Nanobody design against a cyprinid pyrin domain-containing protein

The nanobody covers a largely helical surface of a pyrin domain-containing protein from Cyprinidae. The site comprises an acidic helix near the N terminus, the start of a later helix with the loop leading into it, and an edge near the C terminus.

Target sequence, which may be one domain of the protein: MAVHEILLDCLDNLDSEELKLFKWHLTQGVKDFPNIPKSKLENTSRCAIVECMIQRYSPDDAGKLTLLILEKMNQMNPAKELREKLGK

Starting nanobody (VHH): EVQLVESGGGLVQPGGSLTLSCAASGFTISDLRMAWYRQAPGKKRELVAYINPRGFPDYMKSVKGRFTISRDNAKNSVYLQMNSLRAEDTAVYYCAAYDPSTNETYWGQGTLVTVSS

In silico complex, binder last:
């Protein structure tokens, strides 16, 4: 539950263009995380994206994946804030 | 002192409607993400909908188009309008508040919704 709320908050703070880029990284795959097929992310809301990551990877790995994507997007302040919330 | 209190649950027929309310006391919801979760018997608690501080909602696929979340910051309250209810909507519904500044989540004790003929 805590990771779910933290990730929802994180994605809610992305604007529409940032969310598109976030989804794109999910479809391409990041490091040790298999990609999510584009068809599963089409027309998905922030709720659906968070649920998809948690179901596919686990709560902890969804958090790690989100951090990696934010860093690839050069969203360093959001990544720092997220890291602190996940660690506490 | 901090409380979320849900109300409005009850027994309703399939296809019916209910409005759930969640009143916060001991804190102000204006800057918080508010959400409704539900837990059916023998299942994990699951997200239903949330609404951010600016009033923008989001919904899980299972309820989109049937449920509407709203907030009234002046009354320090959040609502869930549930329409076209189905048997699978039977659950205890929980209000939750997430404070991103403190990384804390507050929970209510829940209100039971039973959908049966």
């Amino acid at each position: 539950m805590a990771v779910h709320e933290i990730l929802l908050d994180c994605l809610d703070n992305l604007d529409s263009e940032e969310l598109k880029l976030f989804k794109w990284h999910l479809t391409q795959g990041v490091k040790d995380f298999p990609n999510i097929p584009k068809s599963k992310l089409e027309n998905t809301s922030r709720c659906a994206i968070v649920e998809c990551m948690i179901q596919r990877y686990s709560p902890d790995d969804a958090g790690k994946l989100t951090l990696l994507i934010l860093e690839k997007m050069n969203q360093m302040n959001p990544a720092k804030e997220l890291r602190e919330k996940l660690g506490k | 002192e901090v409380q979320l209190v849900e109300s409005g649950g009850g027994l309703v027929q399939p296809g019916g409607s209910l409005t759930l309310s969640c009143a916060a006391s001991g804190f102000t919801i204006s800057d918080l993400r508010m959400a409704w979760y539900r837990q059916a018997p023998g299942k994990k608690r699951e997200l239903v909908a949330y609404i951010n501080p600016r009033g923008f909602p989001d919904y899980m696929k299972s309820v989109k188009g049937r449920f509407t979340i709203s907030r009234d910051n002046a009354k320090n309250s959040v609502y869930l309008q549930m329409n076209s209810l189905r048997a699978e909507d039977t659950a205890v519904y929980y209000c939750a508040a997430y404070d991103p500044s403190t990384n804390e989540t507050y929970w209510g004790q829940g209100t039971l919704v039973t959908v049966s003929s």

All structures and outcomes here come from computation, and none has been measured in the laboratory. Residues are numbered sequentially along each chain, without an antibody numbering scheme.

In the starting model, the binder's CDR2 meets target Asp12 through Tyr50 and Asn52, and target Ser45 to Cys47 through Asp58. In CDR3, Tyr98 lies against target Glu5, Ile6 and Asp9, while Pro100 and Asn103 reach target Lys85. Framework residues, including Tyr37, Leu47 and Met60, extend the interface. Each step makes substitutions in the baseline, the best binder so far, and is compared with it. Substitutions carry forward only when a step sets a new baseline.

1. Y50F, in CDR2, is predicted to be neutral. Tyr50 rests on target Leu8 and Cys47 and hydrogen bonds to Asp12. Phenylalanine gives up that bond but touches all of these residues and Arg46, and binder Tyr59, Met60 and Thr105 pick up contacts. The hydroxyl appears dispensable here while the ring remains.

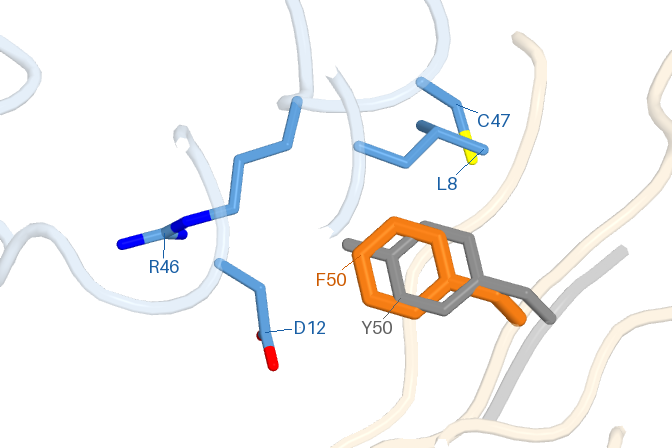
Y50F, with the old side chain in gray, the new one in orange, and target Leu8, Asp12, Arg46 and Cys47 in blue. Each close-up shows one of several predicted models, with close polar atoms joined by dashes; the text goes by what most predictions agree on, which may be fewer bonds.

2. D31T in CDR1, R54K in CDR2 and P100R in CDR3 together come out level with the baseline. Positions 31 and 54 have no consistent contact with the target before or after. Position 100 trades a backbone hydrogen bond to target Lys85 for salt bridges with Asp9 and Glu81. The arginine also lies near the positive charge of Lys85, which may offset the gain.

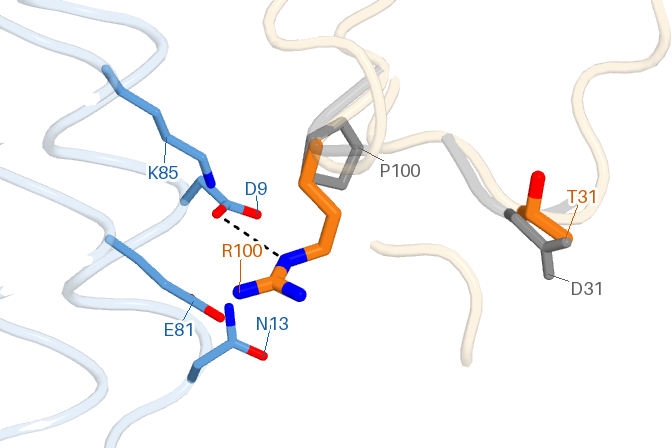
P100R and D31T, with target Asp9, Asn13, Glu81 and Lys85.

3. R33Y, in CDR1, comes out far behind in the prediction. Arg33 only grazes target Leu8 and Asp9, yet with tyrosine the binder cannot be placed reliably. Such faint contacts do not explain the loss, though a broad, rigid ring may fit poorly against the helix.

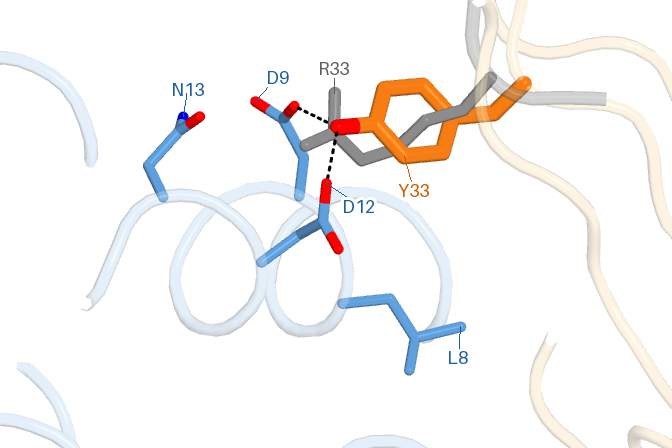
R33Y, with target Leu8, Asp9, Asp12 and Asn13.

4. Y50F, combined with Y98F and N103Y in CDR3, is predicted to be strongly deleterious. In the baseline, Tyr50 bonds to target Asp12, Tyr98 covers the acidic helix, and Asn103 touches target Ile6 and bonds to the backbone of Lys85. The variant has no dependable binding mode. Since Y50F alone is neutral, suspicion falls on the CDR3 substitutions or on the combination.

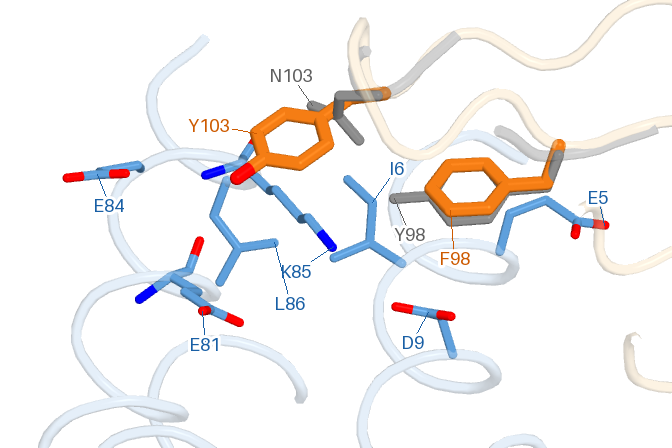
N103Y and Y98F overlaid on the baseline pose, with target Glu5, Ile6, Asp9 and Lys85.

5. With N52K, in CDR2, the predicted effect is negative. The short amide of Asn52 sits against target Asp12 and hydrogen bonds to it, whereas the lysine variant's placement is uncertain. A positive charge might seem to suit an aspartate, but lysine is perhaps too long for so close a partner.

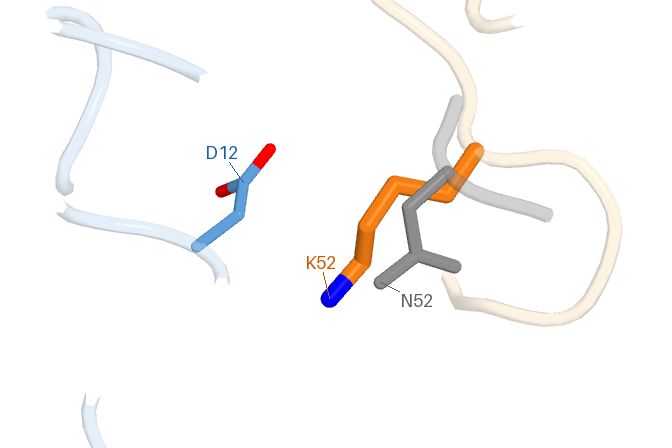
N52K, with target Asp12.

6. D58R, in CDR2, makes the modelled interface deteriorate sharply. Asp58 hydrogen bonds to target Ser45 and the backbone of Arg46 and Cys47, where a loop becomes a helix. A carboxylate suits the exposed backbone NH groups at the start of a helix. Arginine cannot accept such bonds, which probably explains why no convincing complex emerges.

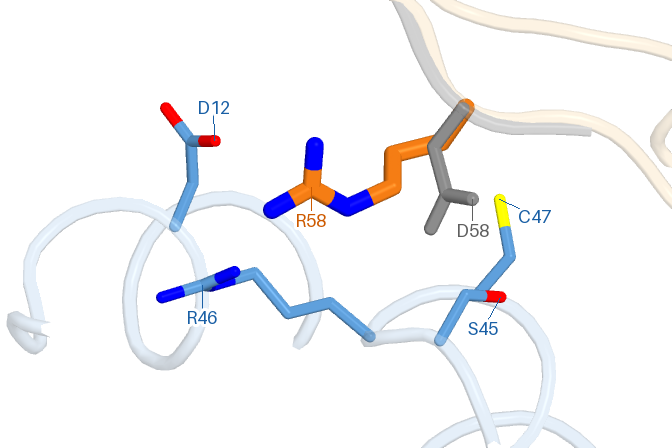
D58R overlaid on the baseline pose, with target Ser45, Arg46 and Cys47.

7. R33L, in CDR1, leaves the prediction essentially unchanged. Leucine settles against target Leu8 and Asp9, which arginine only brushes. Binder Tyr59 and Thr105 gain contacts, while framework Tyr37, Arg45 and Trp107 lose theirs with target Met1. The space seems to accept a compact aliphatic group more readily than the ring of step 3.

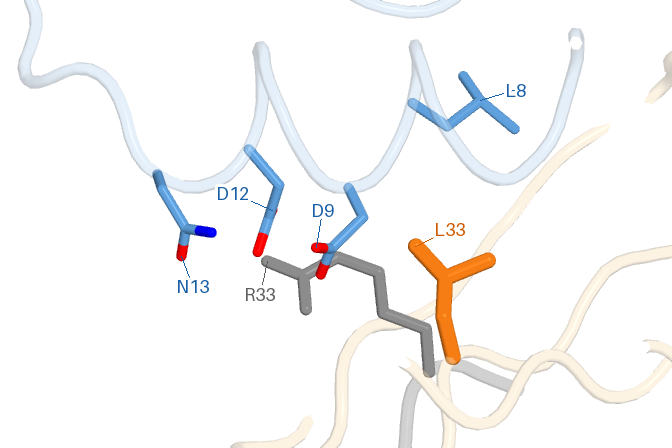
R33L, with target Leu8, Asp9, Asp12 and Asn13.

8. Y50N, Y98S and N103E together have a large negative predicted effect. They remove the rings that cover target Leu8 and Cys47 on the CDR2 side and Glu5, Ile6 and Asp9 on the CDR3 side, and add a negative charge near an acidic surface. The binder's position becomes uncertain. Lost packing and repulsion are both plausible causes, and no single substitution can be blamed.

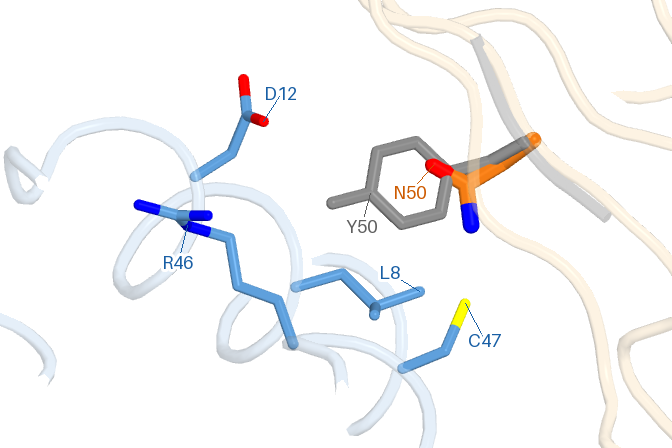
Y50N overlaid on the baseline pose, with target Leu8, Asp12, Arg46 and Cys47.

9. R33Y, Y98H and N103Y come out far behind in the prediction. The ring on the acidic helix becomes smaller and more polar, the amide that bonds to target Lys85 is replaced, and the model yields no trustworthy contacts. R33Y alone gives a large loss, so this step says little about the CDR3 substitutions.

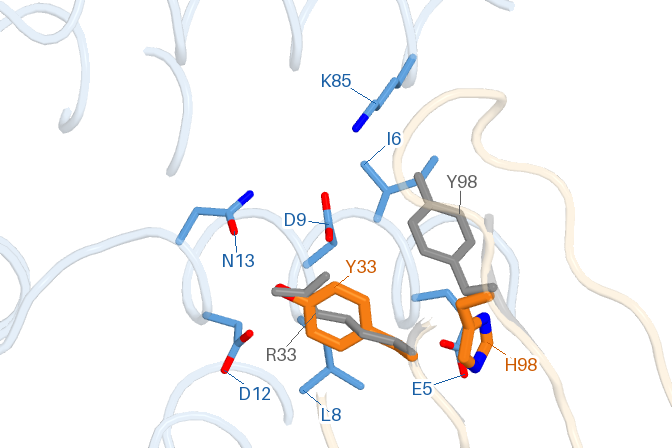
R33Y and Y98H overlaid on the baseline pose, with target Glu5, Ile6, Leu8 and Asp9.

10. F56R, in CDR2, is predicted to be beneficial. Phe56 has no lasting contact with the target, but arginine forms a salt bridge with Asp12 and a hydrogen bond to its backbone. These apparently outweigh the nearby like charge of target Arg46. Elsewhere, the backbone of binder Tyr59 bonds to target Ser45, and binder Arg45 leaves target Met1. F56R joins the baseline.

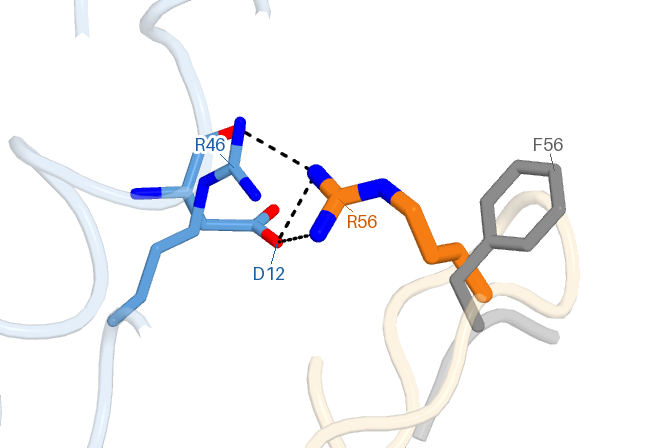
F56R, with target Asp12 and Arg46.

11. With Y50N, in CDR2, the modelled interface improves. Asparagine only skims target Leu8 and Cys47 and lacks the tyrosine's bond to Asp12. Binder Arg33, however, gives up its bonds to target Glu5 and forms a salt bridge with Asp12, while binder Tyr37 loses a hydrogen bond to target His4. The benefit may be indirect, with the smaller residue making room for Arg33. The baseline now carries F56R and Y50N.

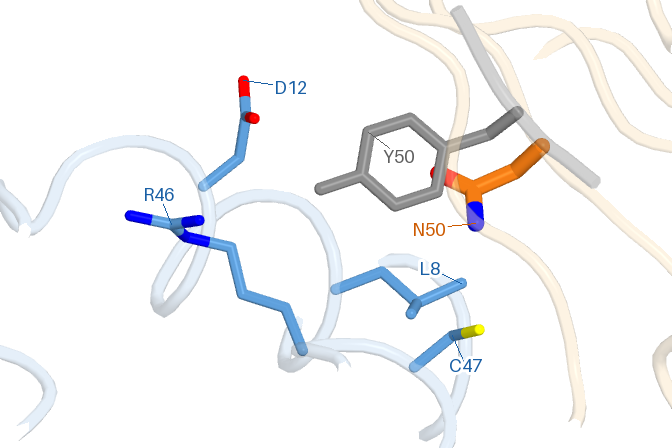
Y50N, with target Leu8, Asp12, Arg46 and Cys47.

12. R33L, made on this baseline, is predicted to be strongly deleterious. Arg33 here lies against target Leu8 and forms salt bridges with Asp9 and Asp12, and with leucine the binder finds no well-defined position. The same substitution is neutral in step 7, which suggests that Arg33 becomes important once Tyr50 is gone.

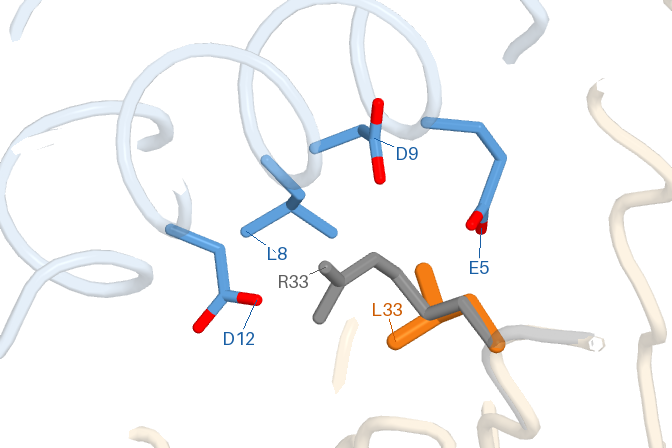
R33L overlaid on the baseline pose, with target Glu5, Leu8, Asp9 and Asp12.

13. R33L, N50Y and the CDR3 substitution E104R together come out ahead in the prediction. Leu33 gives up the salt bridges but touches target Leu8 and Asp9, while the restored Tyr50 covers Leu8, Arg46 and Cys47 and bonds to Asp12. Binder Asp58 gains a bond to the backbone of target Arg46, and Thr105 meets target Glu5. Pro100 loses its bond to target Lys85, and Asn103 leaves target Ile6. The tyrosine probably makes leucine acceptable again. Position 104 stays out of steady contact, though its charge reversal could suit the acidic surface from a distance; its share is not isolated. The new baseline differs from the start by R33L, F56R and E104R.

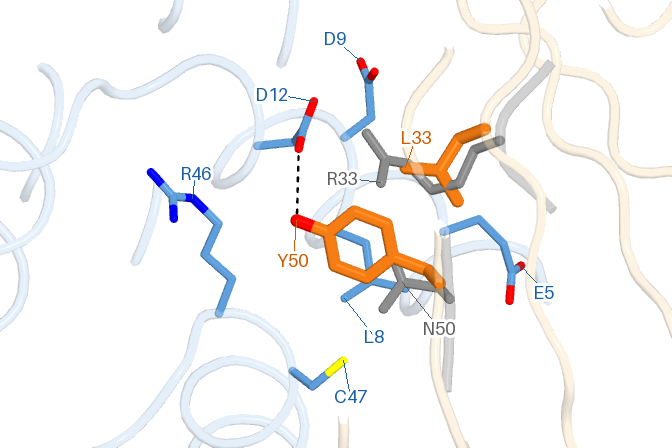
R33L and N50Y, with target Leu8, Asp9, Asp12, Arg46 and Cys47.

14. For D58L, in CDR2, the predicted effect is strongly negative. Leucine resembles aspartate in shape, but its side chain cannot bond to target Ser45 or the backbone of Arg46 and Cys47, and the complex is no longer modelled reliably. Together with step 6, this points to a need for those hydrogen bonds.

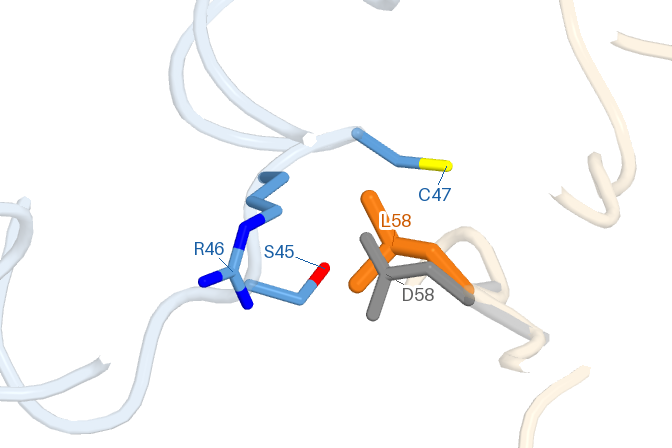
D58L overlaid on the baseline pose, with target Ser45, Arg46 and Cys47.

15. P100K, in CDR3, is predicted to be neutral. Lysine keeps the proline's contact with target Asp9 and adds a salt bridge to it. Binder Thr105 also bonds to target Glu5, and Asp58 touches target Arg46. The cost of desolvating a charge or losing proline's rigidity may cancel these gains.

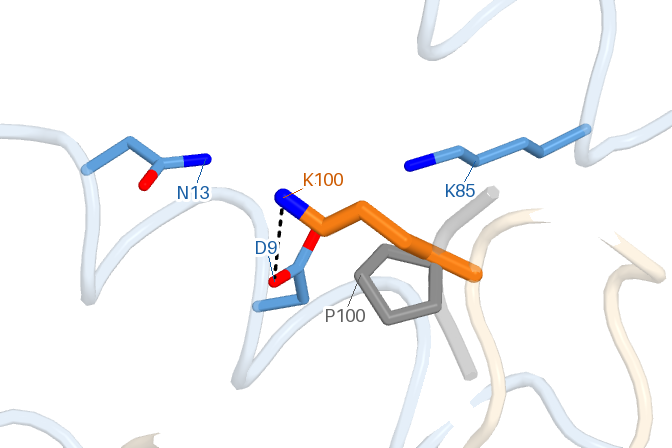
P100K, with target Asp9, Asn13 and Lys85.

16. P100R comes out about even with the baseline. Where proline simply rests on target Asp9, arginine forms salt bridges with Asp9 and Glu81 while approaching the like charge of Lys85. As in steps 2 and 15, added charge pairs here bring no predicted advantage.

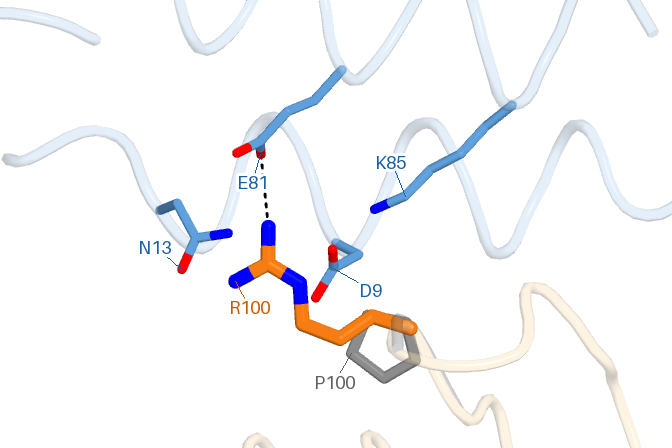
P100R, with target Asp9, Asn13, Glu81 and Lys85.

17. With Y50F, D58R and P100A, the modelled interface deteriorates greatly. The variant lacks the hydroxyl that bonds to target Asp12, the carboxylate at Ser45 to Cys47 and the proline ring on Asp9, and its placement is unreliable. D58R is the likeliest cause given step 6, although the others may contribute.

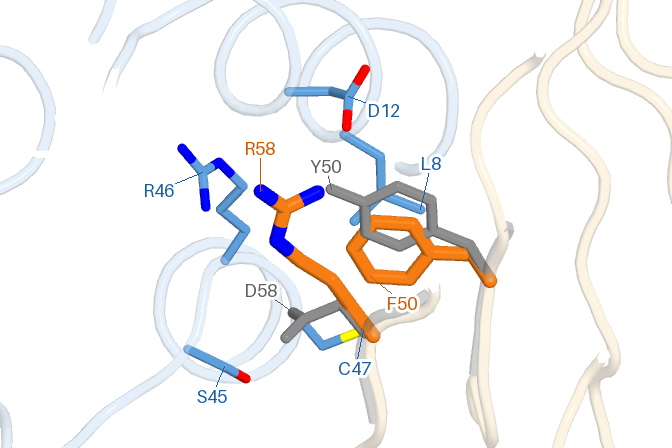
Y50F and D58R overlaid on the baseline pose, with target Leu8, Asp12, Ser45, Arg46 and Cys47.

18. R56G, in CDR2, falls far behind in the prediction. Glycine loses the salt bridge and backbone hydrogen bond with target Asp12. Binder Tyr50 also parts from target Arg46, and Met60 from target Ala48. This supports a direct role for the arginine, although glycine may also loosen the loop.

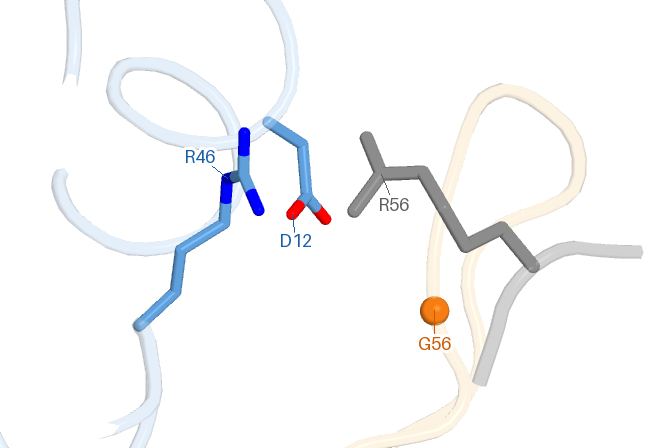
R56G, with target Asp12 and Arg46.

The best design is that of step 13, carrying R33L, F56R and E104R. It comes out far ahead of the start in the prediction, and its interface is modelled with confidence.

Final sequence: EVQLVESGGGLVQPGGSLTLSCAASGFTISDLLMAWYRQAPGKKRELVAYINPRGRPDYMKSVKGRFTISRDNAKNSVYLQMNSLRAEDTAVYYCAAYDPSTNRTYWGQGTLVTVSS

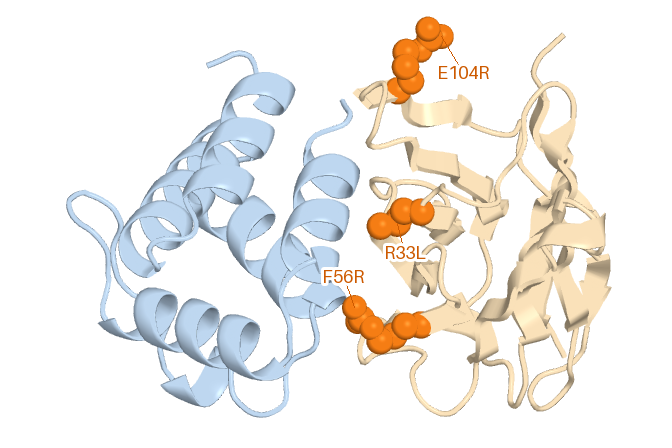
The final complex, with the target in pale blue, the binder in pale orange, and the side chains of R33L, F56R and E104R as orange spheres.

The predictions favor a binder whose CDR2 holds target Asp12 and the helix start at Ser45 to Cys47. Asp12 is best served by a long cationic side chain at binder position 56 and a short amide at 52, where lysine fares worse. The helix start favors a short hydrogen bond acceptor, Asp58, and both arginine and leucine are very costly there.

Around target Leu8, binder positions 33 and 50 are best chosen together. The predictions favor Leu33 with Tyr50, or Arg33 with Asn50, and argue against Leu33 with Asn50 and against tyrosine at 33. In CDR3, Tyr98 on the acidic helix and Asn103 at target Lys85 are prudent to keep, although they are only tested in combinations. Positive charge at 100 is tolerated without gain, and the value of Arg104 alone is unknown. Acidic as this surface is, an added positive charge shows a clear predicted benefit only where it reaches target Asp12 from position 56.